# Designing a nanobody against a Listeria MucBP domain protein

The target is a MucBP domain-containing protein from Listeria monocytogenes: TSAKSLSGWTVKTTPNNATGVFTNSKQTVTYVYEKADGAPVTVKYVDADGNELATSDTLNGKIDAPYQTSAKSLSGWTVKTTPNNATGVFTNSTQTVTYVY

The starting nanobody, numbered sequentially rather than by an antibody scheme: QVKLEESGGGLVQAGGSLRLSCAASERLSSSNAMAWFRQAPGAEREFVAVITGTGDLPYYADSVKGRFTISRDNAKVTVYLQMNNLKREDTAVYFCAVTVGNGGLLKSENYDYWGQGTQVTVSS

Predicted structure:
């Protein structure tokens, strides 16, 4: 049999110590699945003109795993608004969380 | 500096229930997620549940989904884990954790403050 396609999941090949599956007359074929890696979430810290005020952060996780972000404390600056995607989940699409100061 | 204190652990028969509490030493901001992790003997610490800072949205490990419920009080100083239909494999030390930084919430390395742990033992 062959692996089935599962949305938000990826097939891992069987470990090499399961190679008996290829020649096994019992037809024991084991497919191991795990959640697929999501696209990265980038956290940016900018002024009102879009100029970078601090180094961006990159967050990684599996699809549907939750993430959290926080504003950085920057001397001489205050956060103007918290972005509406400051918390959320990783998806298969890149996401940008932007804190404007 | 935040201190976390867990309580509510103990010995319980399979199928039973326990409620864990974790109290923070000070009020946490709305952006601080609070989570439970557990560690069985000889195993790595594993994610159990998290409640997000913003929106108070719960997320659960597949192994506990439908049996455990995480909640948090309005003051965001106490997080609870209601554990129902307990199984022998739920036996572990349960740790409360809080993150103040950025990151995925399923990874223990992204949590900044940890409690001492409370033992939960499920007998057959």
């Amino acid at each position: 049999t062959s692996a089935k396609s599962l949305s938000g999941w990826t097939v891992k090949t069987t470990p090499n110590n399961a190679t008996g599956v290829f020649t096994n007359s019992k037809q024991t074929v084991t497919y191991v699945y795990e959640k697929a890696d999501g696209a990265p979430v980038t956290v940016k810290y900018v002024d009102a003109d879009g100029n970078e005020l601090a180094t961006s952060d990159t967050l990684n996780g599996k699809i549907d795993a939750p993430y959290q972000t926080s504003a950085k404390s920057l001397s001489g600056w205050t956060v103007k608004t918290t972005p509406n995607n400051a918390t959320g989940v990783f998806t298969n699409s890149t996401q940008t969380v932007t804190y404007v100061y | 500096q935040v201190k976390l204190e867990e309580s509510g652990g103990g010995l319980v028969q399979a199928g039973g229930s326990l409620r864990l509490s974790c109290a923070a030493s000070e009020r946490l901001s709305s952006s601080n997620a609070m989570a439970w992790f557990r560690q069985a003997p000889g195993a790595e610490r594993e994610f159990v549940a998290v409640i997000t800072g913003t929106g108070d949205l719960p997320y659960y490990a597949d192994s506990v989904k439908g049996r455990f419920t995480i909640s948090r009080d309005n003051a965001k100083v106490t997080v609870y884990l209601q554990m129902n239909n307990l199984k022998r494999e739920d036996t572990a030390v349960y740790f409360c954790a809080v993150t103040v930084g950025n990151g995925g919430l399923l990874k223990s390395e992204n949590y900044d403050y940890w409690g001492q742990g409370t033992q939960v033992t499920v007998s057959s």

Every structure and binding outcome here comes from prediction, not from measurement.

1. G101S/G104F/L106T is predicted to destabilize the complex with the target severely. All three changes lie in CDR3. In the starting design, G101 hydrogen-bonds through its backbone to target Q68, G104 grazes target P66, Y67 and F90, and L106 rests against target A65 and P66. The mutant has no reliable docked position. Crowding by phenylalanine or the loss of leucine's nonpolar surface could be responsible, and the starting design remains the running best.

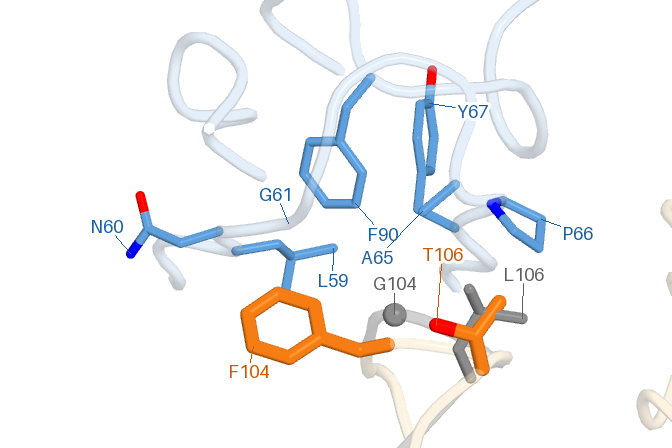
G104F and L106T near target A65, P66, Y67 and F90, with old side chains gray, new ones orange and target residues blue. In every panel, a dashed line is a polar contact in that particular model; the text goes by what most predictions agree on, which may be fewer bonds.

2. With N32S/G104W/L105N in place, predicted binding is far weaker than for the running best. N32 in CDR1 only brushes target Q68, but L105 lies against target P66, Y67 and Q68 and makes a backbone-to-backbone hydrogen bond with P66. Asparagine is a poor substitute for that greasy side chain, and tryptophan next door may not fit. No convincing complex emerges.

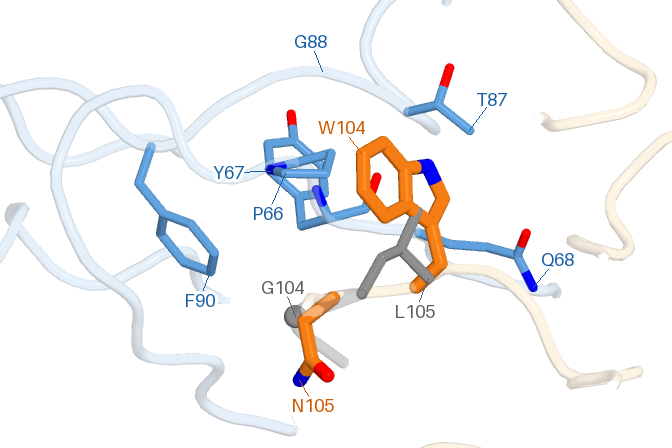
L105N and G104W laid onto the earlier design's pose, near target P66, Y67, Q68 and F90.

3. The binder bearing A33H/N102R/L106F is predicted to underperform the running best by a wide margin. The backbone of A33 bonds to target Q68. N102 hydrogen-bonds to target Y45, D57 and the S70 backbone while sitting against L59 and T69. Arginine might seem a natural partner for D57, but it is much longer than asparagine, and the other two changes add bulk too. The model cannot place this mutant with confidence.

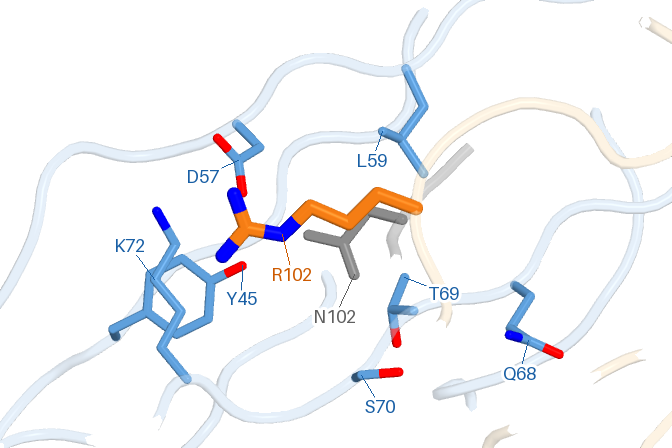
N102R laid onto the earlier design's pose, among target Y45, D57, L59, T69 and S70.

4. Given Y59K/N102L/L105I, the model expects greatly diminished binding. Y59 in CDR2 lays its ring against target P66 and V89, a contact that lysine would mimic poorly. Leucine at 102 has no side-chain hydrogen bonds to offer, and isoleucine at 105 moves the branch point next to a backbone that pairs with the target. Any of these could explain why no dependable pose is found.

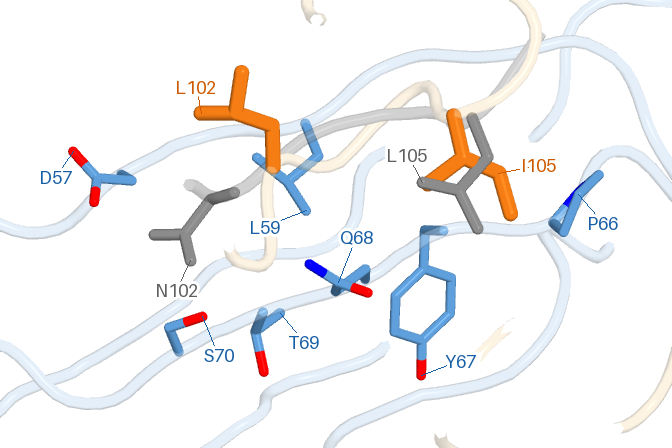
N102L and L105I laid onto the earlier design's pose, near target D57, L59, P66, Q68 and S70.

5. V50F/Y59F/V100I is a predicted loss for binding. V50 in CDR2 and V100 in CDR3 make only glancing contact with target P66 and S70, respectively, and Y59F keeps the ring while removing its hydroxyl. The placement still becomes uncertain. The old contacts do not explain this, though a phenylalanine at 50 could crowd its neighbors.

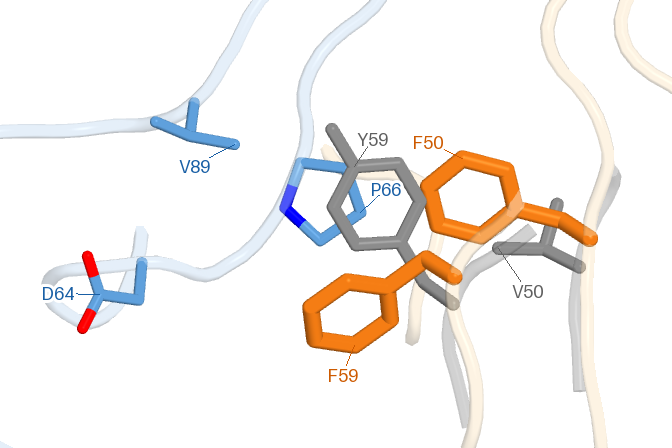
Y59F and V50F beside target D64, P66 and V89.

6. Per the model, G53V probably boosts affinity for the target. G53 in CDR2 skims target Q68, while valine makes no consistent target contact. Over in CDR1, S31 trades its backbone hydrogen bond to target Q68 for packing against target S70. The benefit therefore seems indirect, perhaps because valine restricts the loop's flexibility. This mutant becomes the running best.

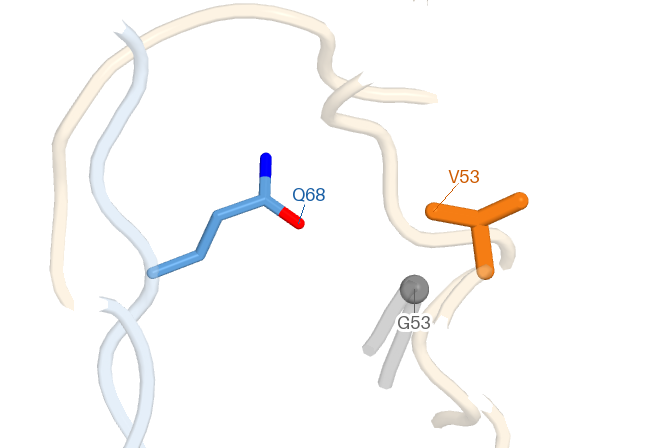
G53V shown with target Q68.

7. Y59D/N102V/G104I is predicted to destabilize the complex greatly. Aspartate puts a charge where the Y59 ring meets target P66, and valine cannot make N102's hydrogen bonds to target Y45, D57 and S70. Isoleucine adds a branched side chain at 104, where space may be tight. The mutant has no trustworthy binding position.

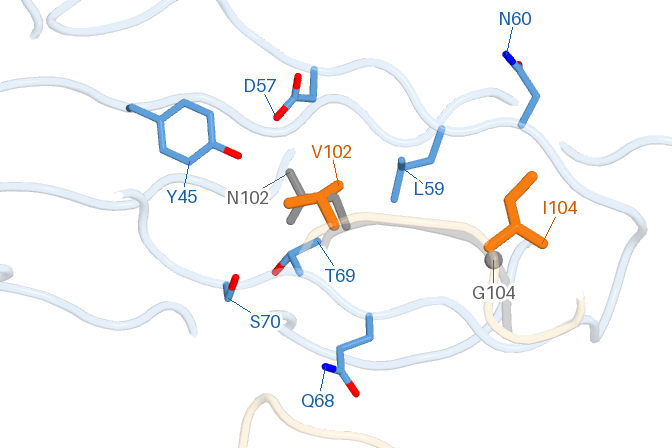
N102V and G104I near target Y45, D57, L59, T69 and S70.

8. With N32Y/T99L/G104A in place, predicted binding is stronger than for the running best. Positions 32 and 99 touch target Q68 only lightly, before and after. A104, however, packs against target F90, which glycine merely grazed. Binder K107 also gains a hydrogen bond to the target N60 backbone, while V100 loses its backbone bond to target S70. A methyl group plausibly fills a gap too small for phenylalanine, tryptophan or isoleucine, although its share of the gain is not isolated. All three changes are carried forward.

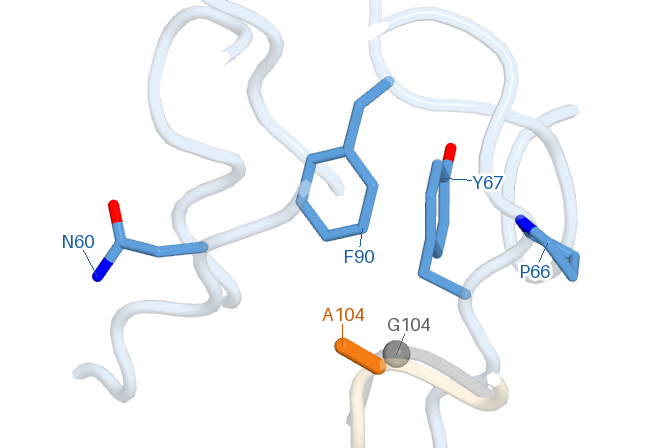
G104A beside target N60, P66, Y67 and F90.

9. The binder bearing G101N/G103T/L106A is predicted to fall far short of the running best, with no settled pose. G101 and G103 both hydrogen-bond to target Q68 through their backbones. Glycine allows close approach and backbone angles that other residues resist, so side chains here may distort the loop. Alanine at 106 also removes most of the surface that meets target A65 and P66.

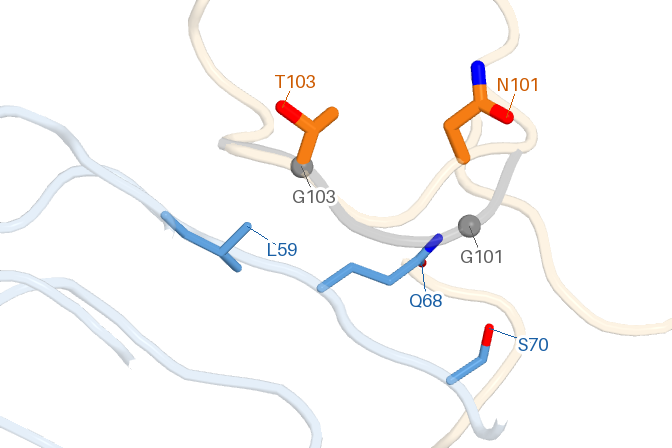
G103T and G101N near target L59, Q68 and S70.

10. Given Y32Q/G101H/L105W, the model expects sharply diminished binding and finds no credible placement. Y32 has little direct contact to lose, but G101 and L105 both hold the target's P66 to Q68 strand. Tryptophan is hydrophobic like leucine, yet it is much larger and may not fit the same surface. Histidine could likewise crowd the backbone bond at 101.

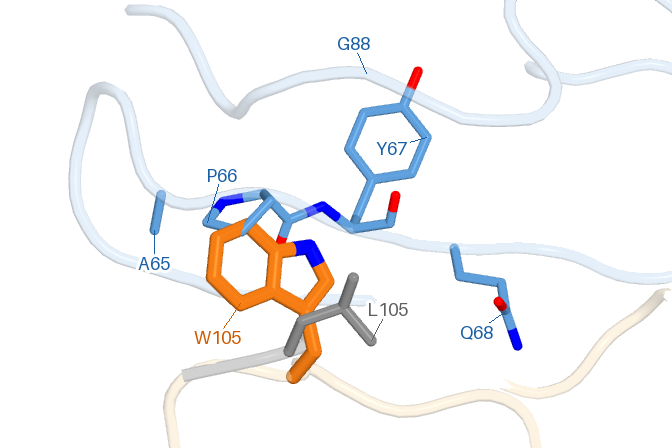
L105W laid onto the earlier design's pose, near target A65, P66, Y67 and Q68.

11. G101A/G103D/L105I is a large predicted loss for binding. Alanine and isoleucine look like mild substitutions, but both sit where the binder's backbone bonds to target Q68 or P66. Aspartate at 103 also brings a charge into that closely paired stretch. The docking is again unreliable, which suggests that this segment has strict shape requirements.

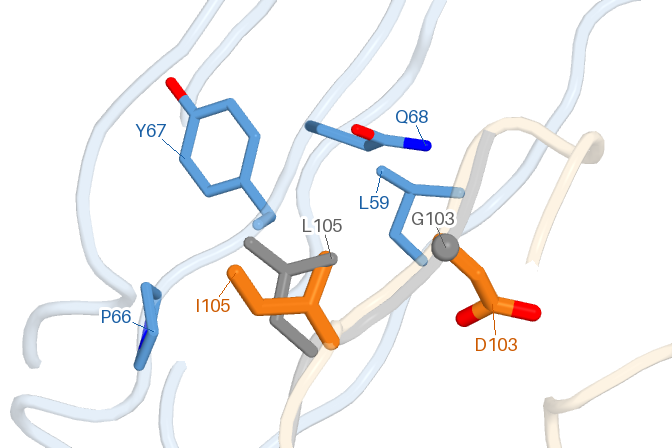
L105I and G103D near target L59, P66, Y67 and Q68.

12. Per the model, S31N/Y32N/A104S probably lowers affinity. N31 swaps packing on target S70 for a backbone hydrogen bond to target Q68, N32 still only brushes Q68, and S104 keeps the contact with target F90. Binder L99 and V100 even gain backbone bonds to target Q68 and S70, and N102 packs against target L59. The contacts alone do not explain the decline. A hydroxyl may suit F90 less well than a methyl, or Y32 may help to support the loops.

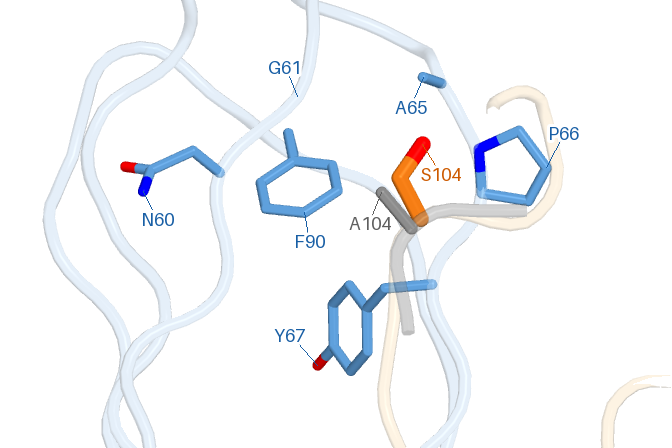
A104S beside target A65, P66, Y67 and F90.

13. G55N is predicted to leave the stability of the complex essentially unchanged. G55 in CDR2 has no regular target contact, and asparagine adds a hydrogen bond to target T87. A bond at the edge of an interface often does little more than replace one with water, which may be the case here. The change is not kept.

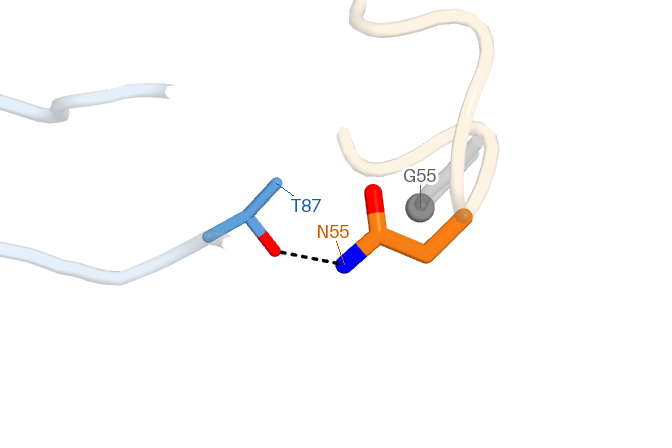
G55N beside target T87.

14. With S31D/G103R/L106G in place, predicted binding is much weaker than for the running best. Aspartate adds a charge where S31 meets target S70, arginine burdens the glycine that pairs with target Q68, and glycine at 106 removes the side chain covering target A65 and P66. With no firm pose, the damage cannot be assigned to any one change.

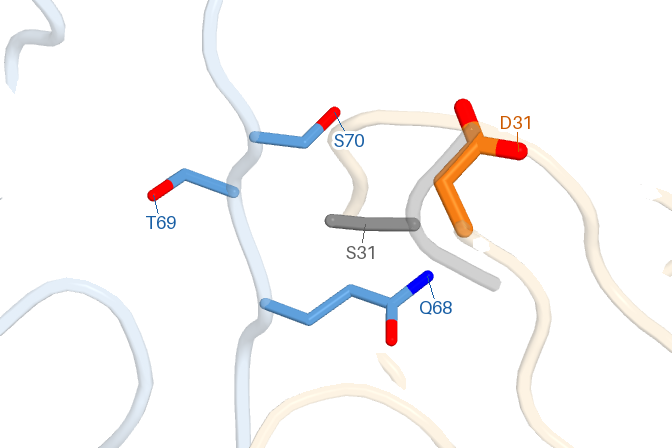
S31D near target Q68, T69 and S70.

15. The binder bearing L28F/S31R/N102T is predicted to outperform the running best. Position 28 in CDR1 makes no steady target contact either way. R31 reaches farther than serine, exchanging the contact with target S70 for packing against Q68 and T87 and a hydrogen bond to the T69 backbone. T102 gives up the bonds to target Y45 and D57, but keeps the one to the S70 backbone and packs against both L59 and T69.

Threonine offers a hydroxyl and a methyl in a compact side chain, which may suit this partly polar spot better than valine, leucine or arginine. Binder Y59 also gains contact with target D64, and L99 a backbone bond to target Q68. The three changes are carried forward together, so the credit is shared.

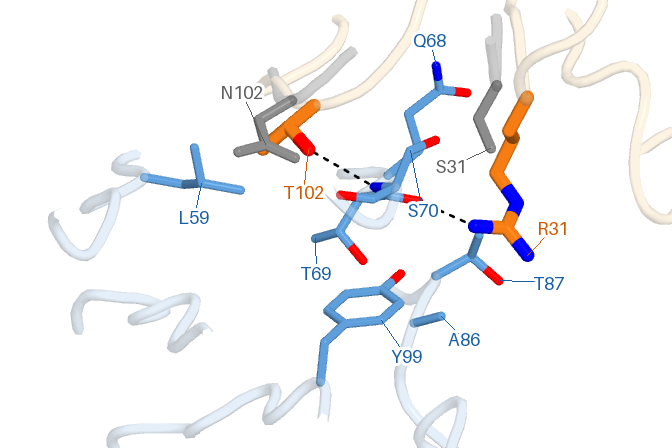
N102T and S31R among target L59, Q68, T69, S70 and T87.

16. Given T52V/P58A/N110D, the model expects largely unaltered binding. Position 52 in CDR2 skims target Q68 as either residue, while 58 in CDR2 and 110 in CDR3 have no lasting target contact. Binder L99 gains packing against target Q68, but Y59 loses target D64 and K107 loses its bond to target N60. These shifts may cancel or simply matter little, and the running best stays.

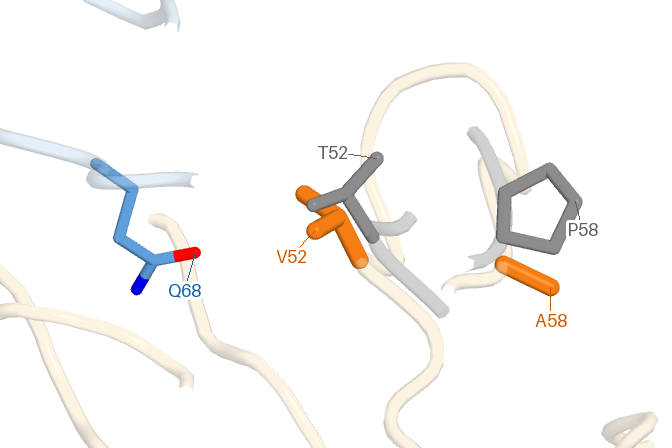
T52V and P58A shown with target Q68.

17. T52V alone is predicted to be binding-neutral. Valine has nearly the same shape as threonine and makes only faint contact with target Q68 and T87. The hydroxyl at 52 therefore seems dispensable, but removing it brings no advantage and the change is not kept.

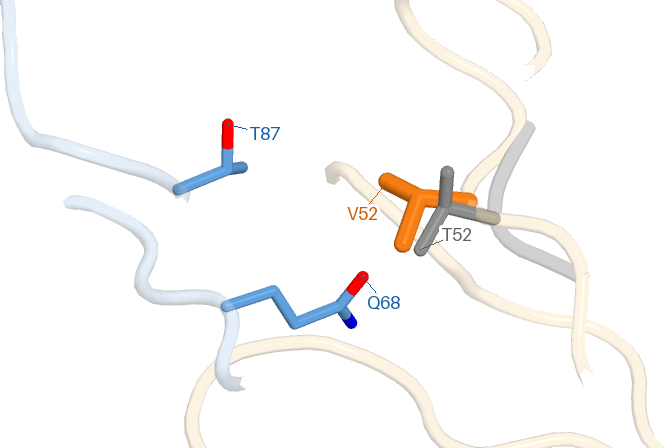
T52V beside target Q68 and T87.

18. Per the model, Y32N/T102N/A104G probably lowers affinity substantially. All three changes restore starting residues. N102 recovers its hydrogen bonds to target Y45 and D57, A33 bonds to target Q68 through its backbone, and L99 packs against Q68. However, G104 loses the snug contact with target F90, and R31, though unchanged, loses its hold on target Q68, T69 and T87. The inference is that R31 depends on its surroundings, and that the recovered bonds cannot make up for what is lost.

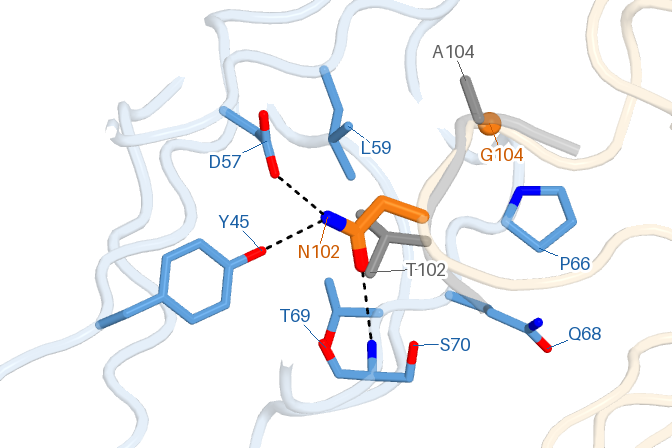
T102N and A104G near target Y45, D57, L59, P66, T69 and S70.

19. K107T is predicted to leave the complex about as stable as before. Lysine at this CDR3 position reaches the backbone of target N60, whereas the shorter threonine makes no consistent target contact. That hydrogen bond apparently contributes little. The running best keeps K107.

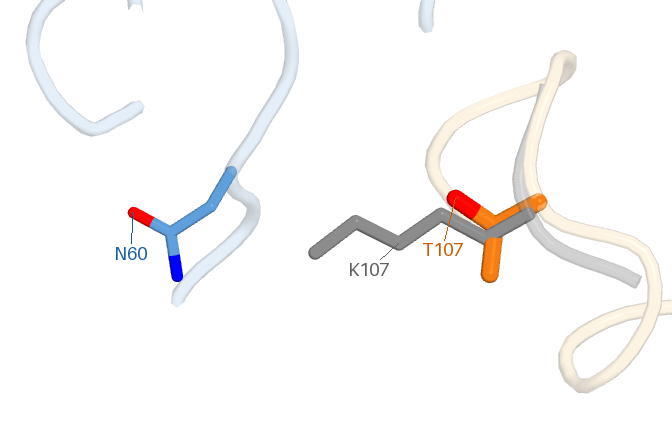
K107T shown with target N60.

The overall best is mutant 15, carrying L28F/S31R/N32Y/G53V/T99L/N102T/G104A. It is predicted to bind far better than the starting design, with moderate confidence in the modelled interface.

Its sequence is: QVKLEESGGGLVQAGGSLRLSCAASERFSSRYAMAWFRQAPGAEREFVAVITVTGDLPYYADSVKGRFTISRDNAKVTVYLQMNNLKREDTAVYFCAVLVGTGALLKSENYDYWGQGTQVTVSS

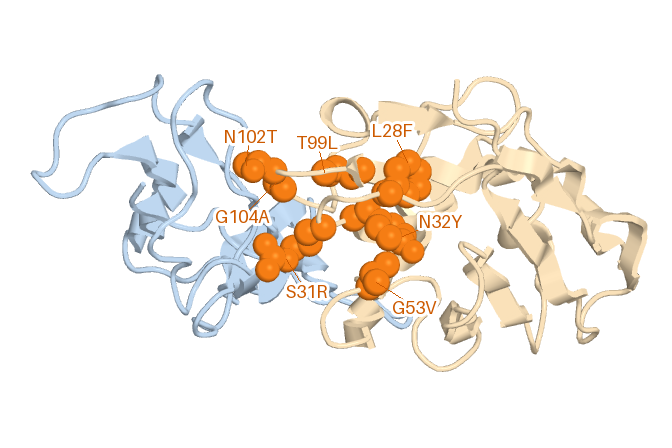
The whole final complex, with the target pale blue, the binder pale orange and side chains that differ from the start as orange spheres.

The predictions favor a binder whose CDR3 runs along the target from A65 to S70, with backbone hydrogen bonds from binder L99, G101 and G103 to target Q68 and from L105 to target P66. They favor glycine at 101 and 103, and leucine at 105 and 106 to cover target A65 to Q68. Every mutant altering one of those four positions fares much worse, although each carries other changes too.

The preferred design has a small nonpolar side chain, alanine, at 104 against target F90. At 102 it has a compact hydrogen-bonding residue, threonine, against target L59, T69 and S70. On the flanks, the predictions favor tyrosine at 59 over target D64 to P66 and arginine at 31 reaching target Q68, T69 and T87. V53 appears to help indirectly, and Y32 may do the same.

The predictions argue against bulk at 104, long or purely hydrophobic side chains at 102, and reshaping the glycines and leucines around them. They also give little reason to chase peripheral hydrogen bonds, since neither adding one to target T87 nor removing the one to target N60 appreciably changes predicted binding.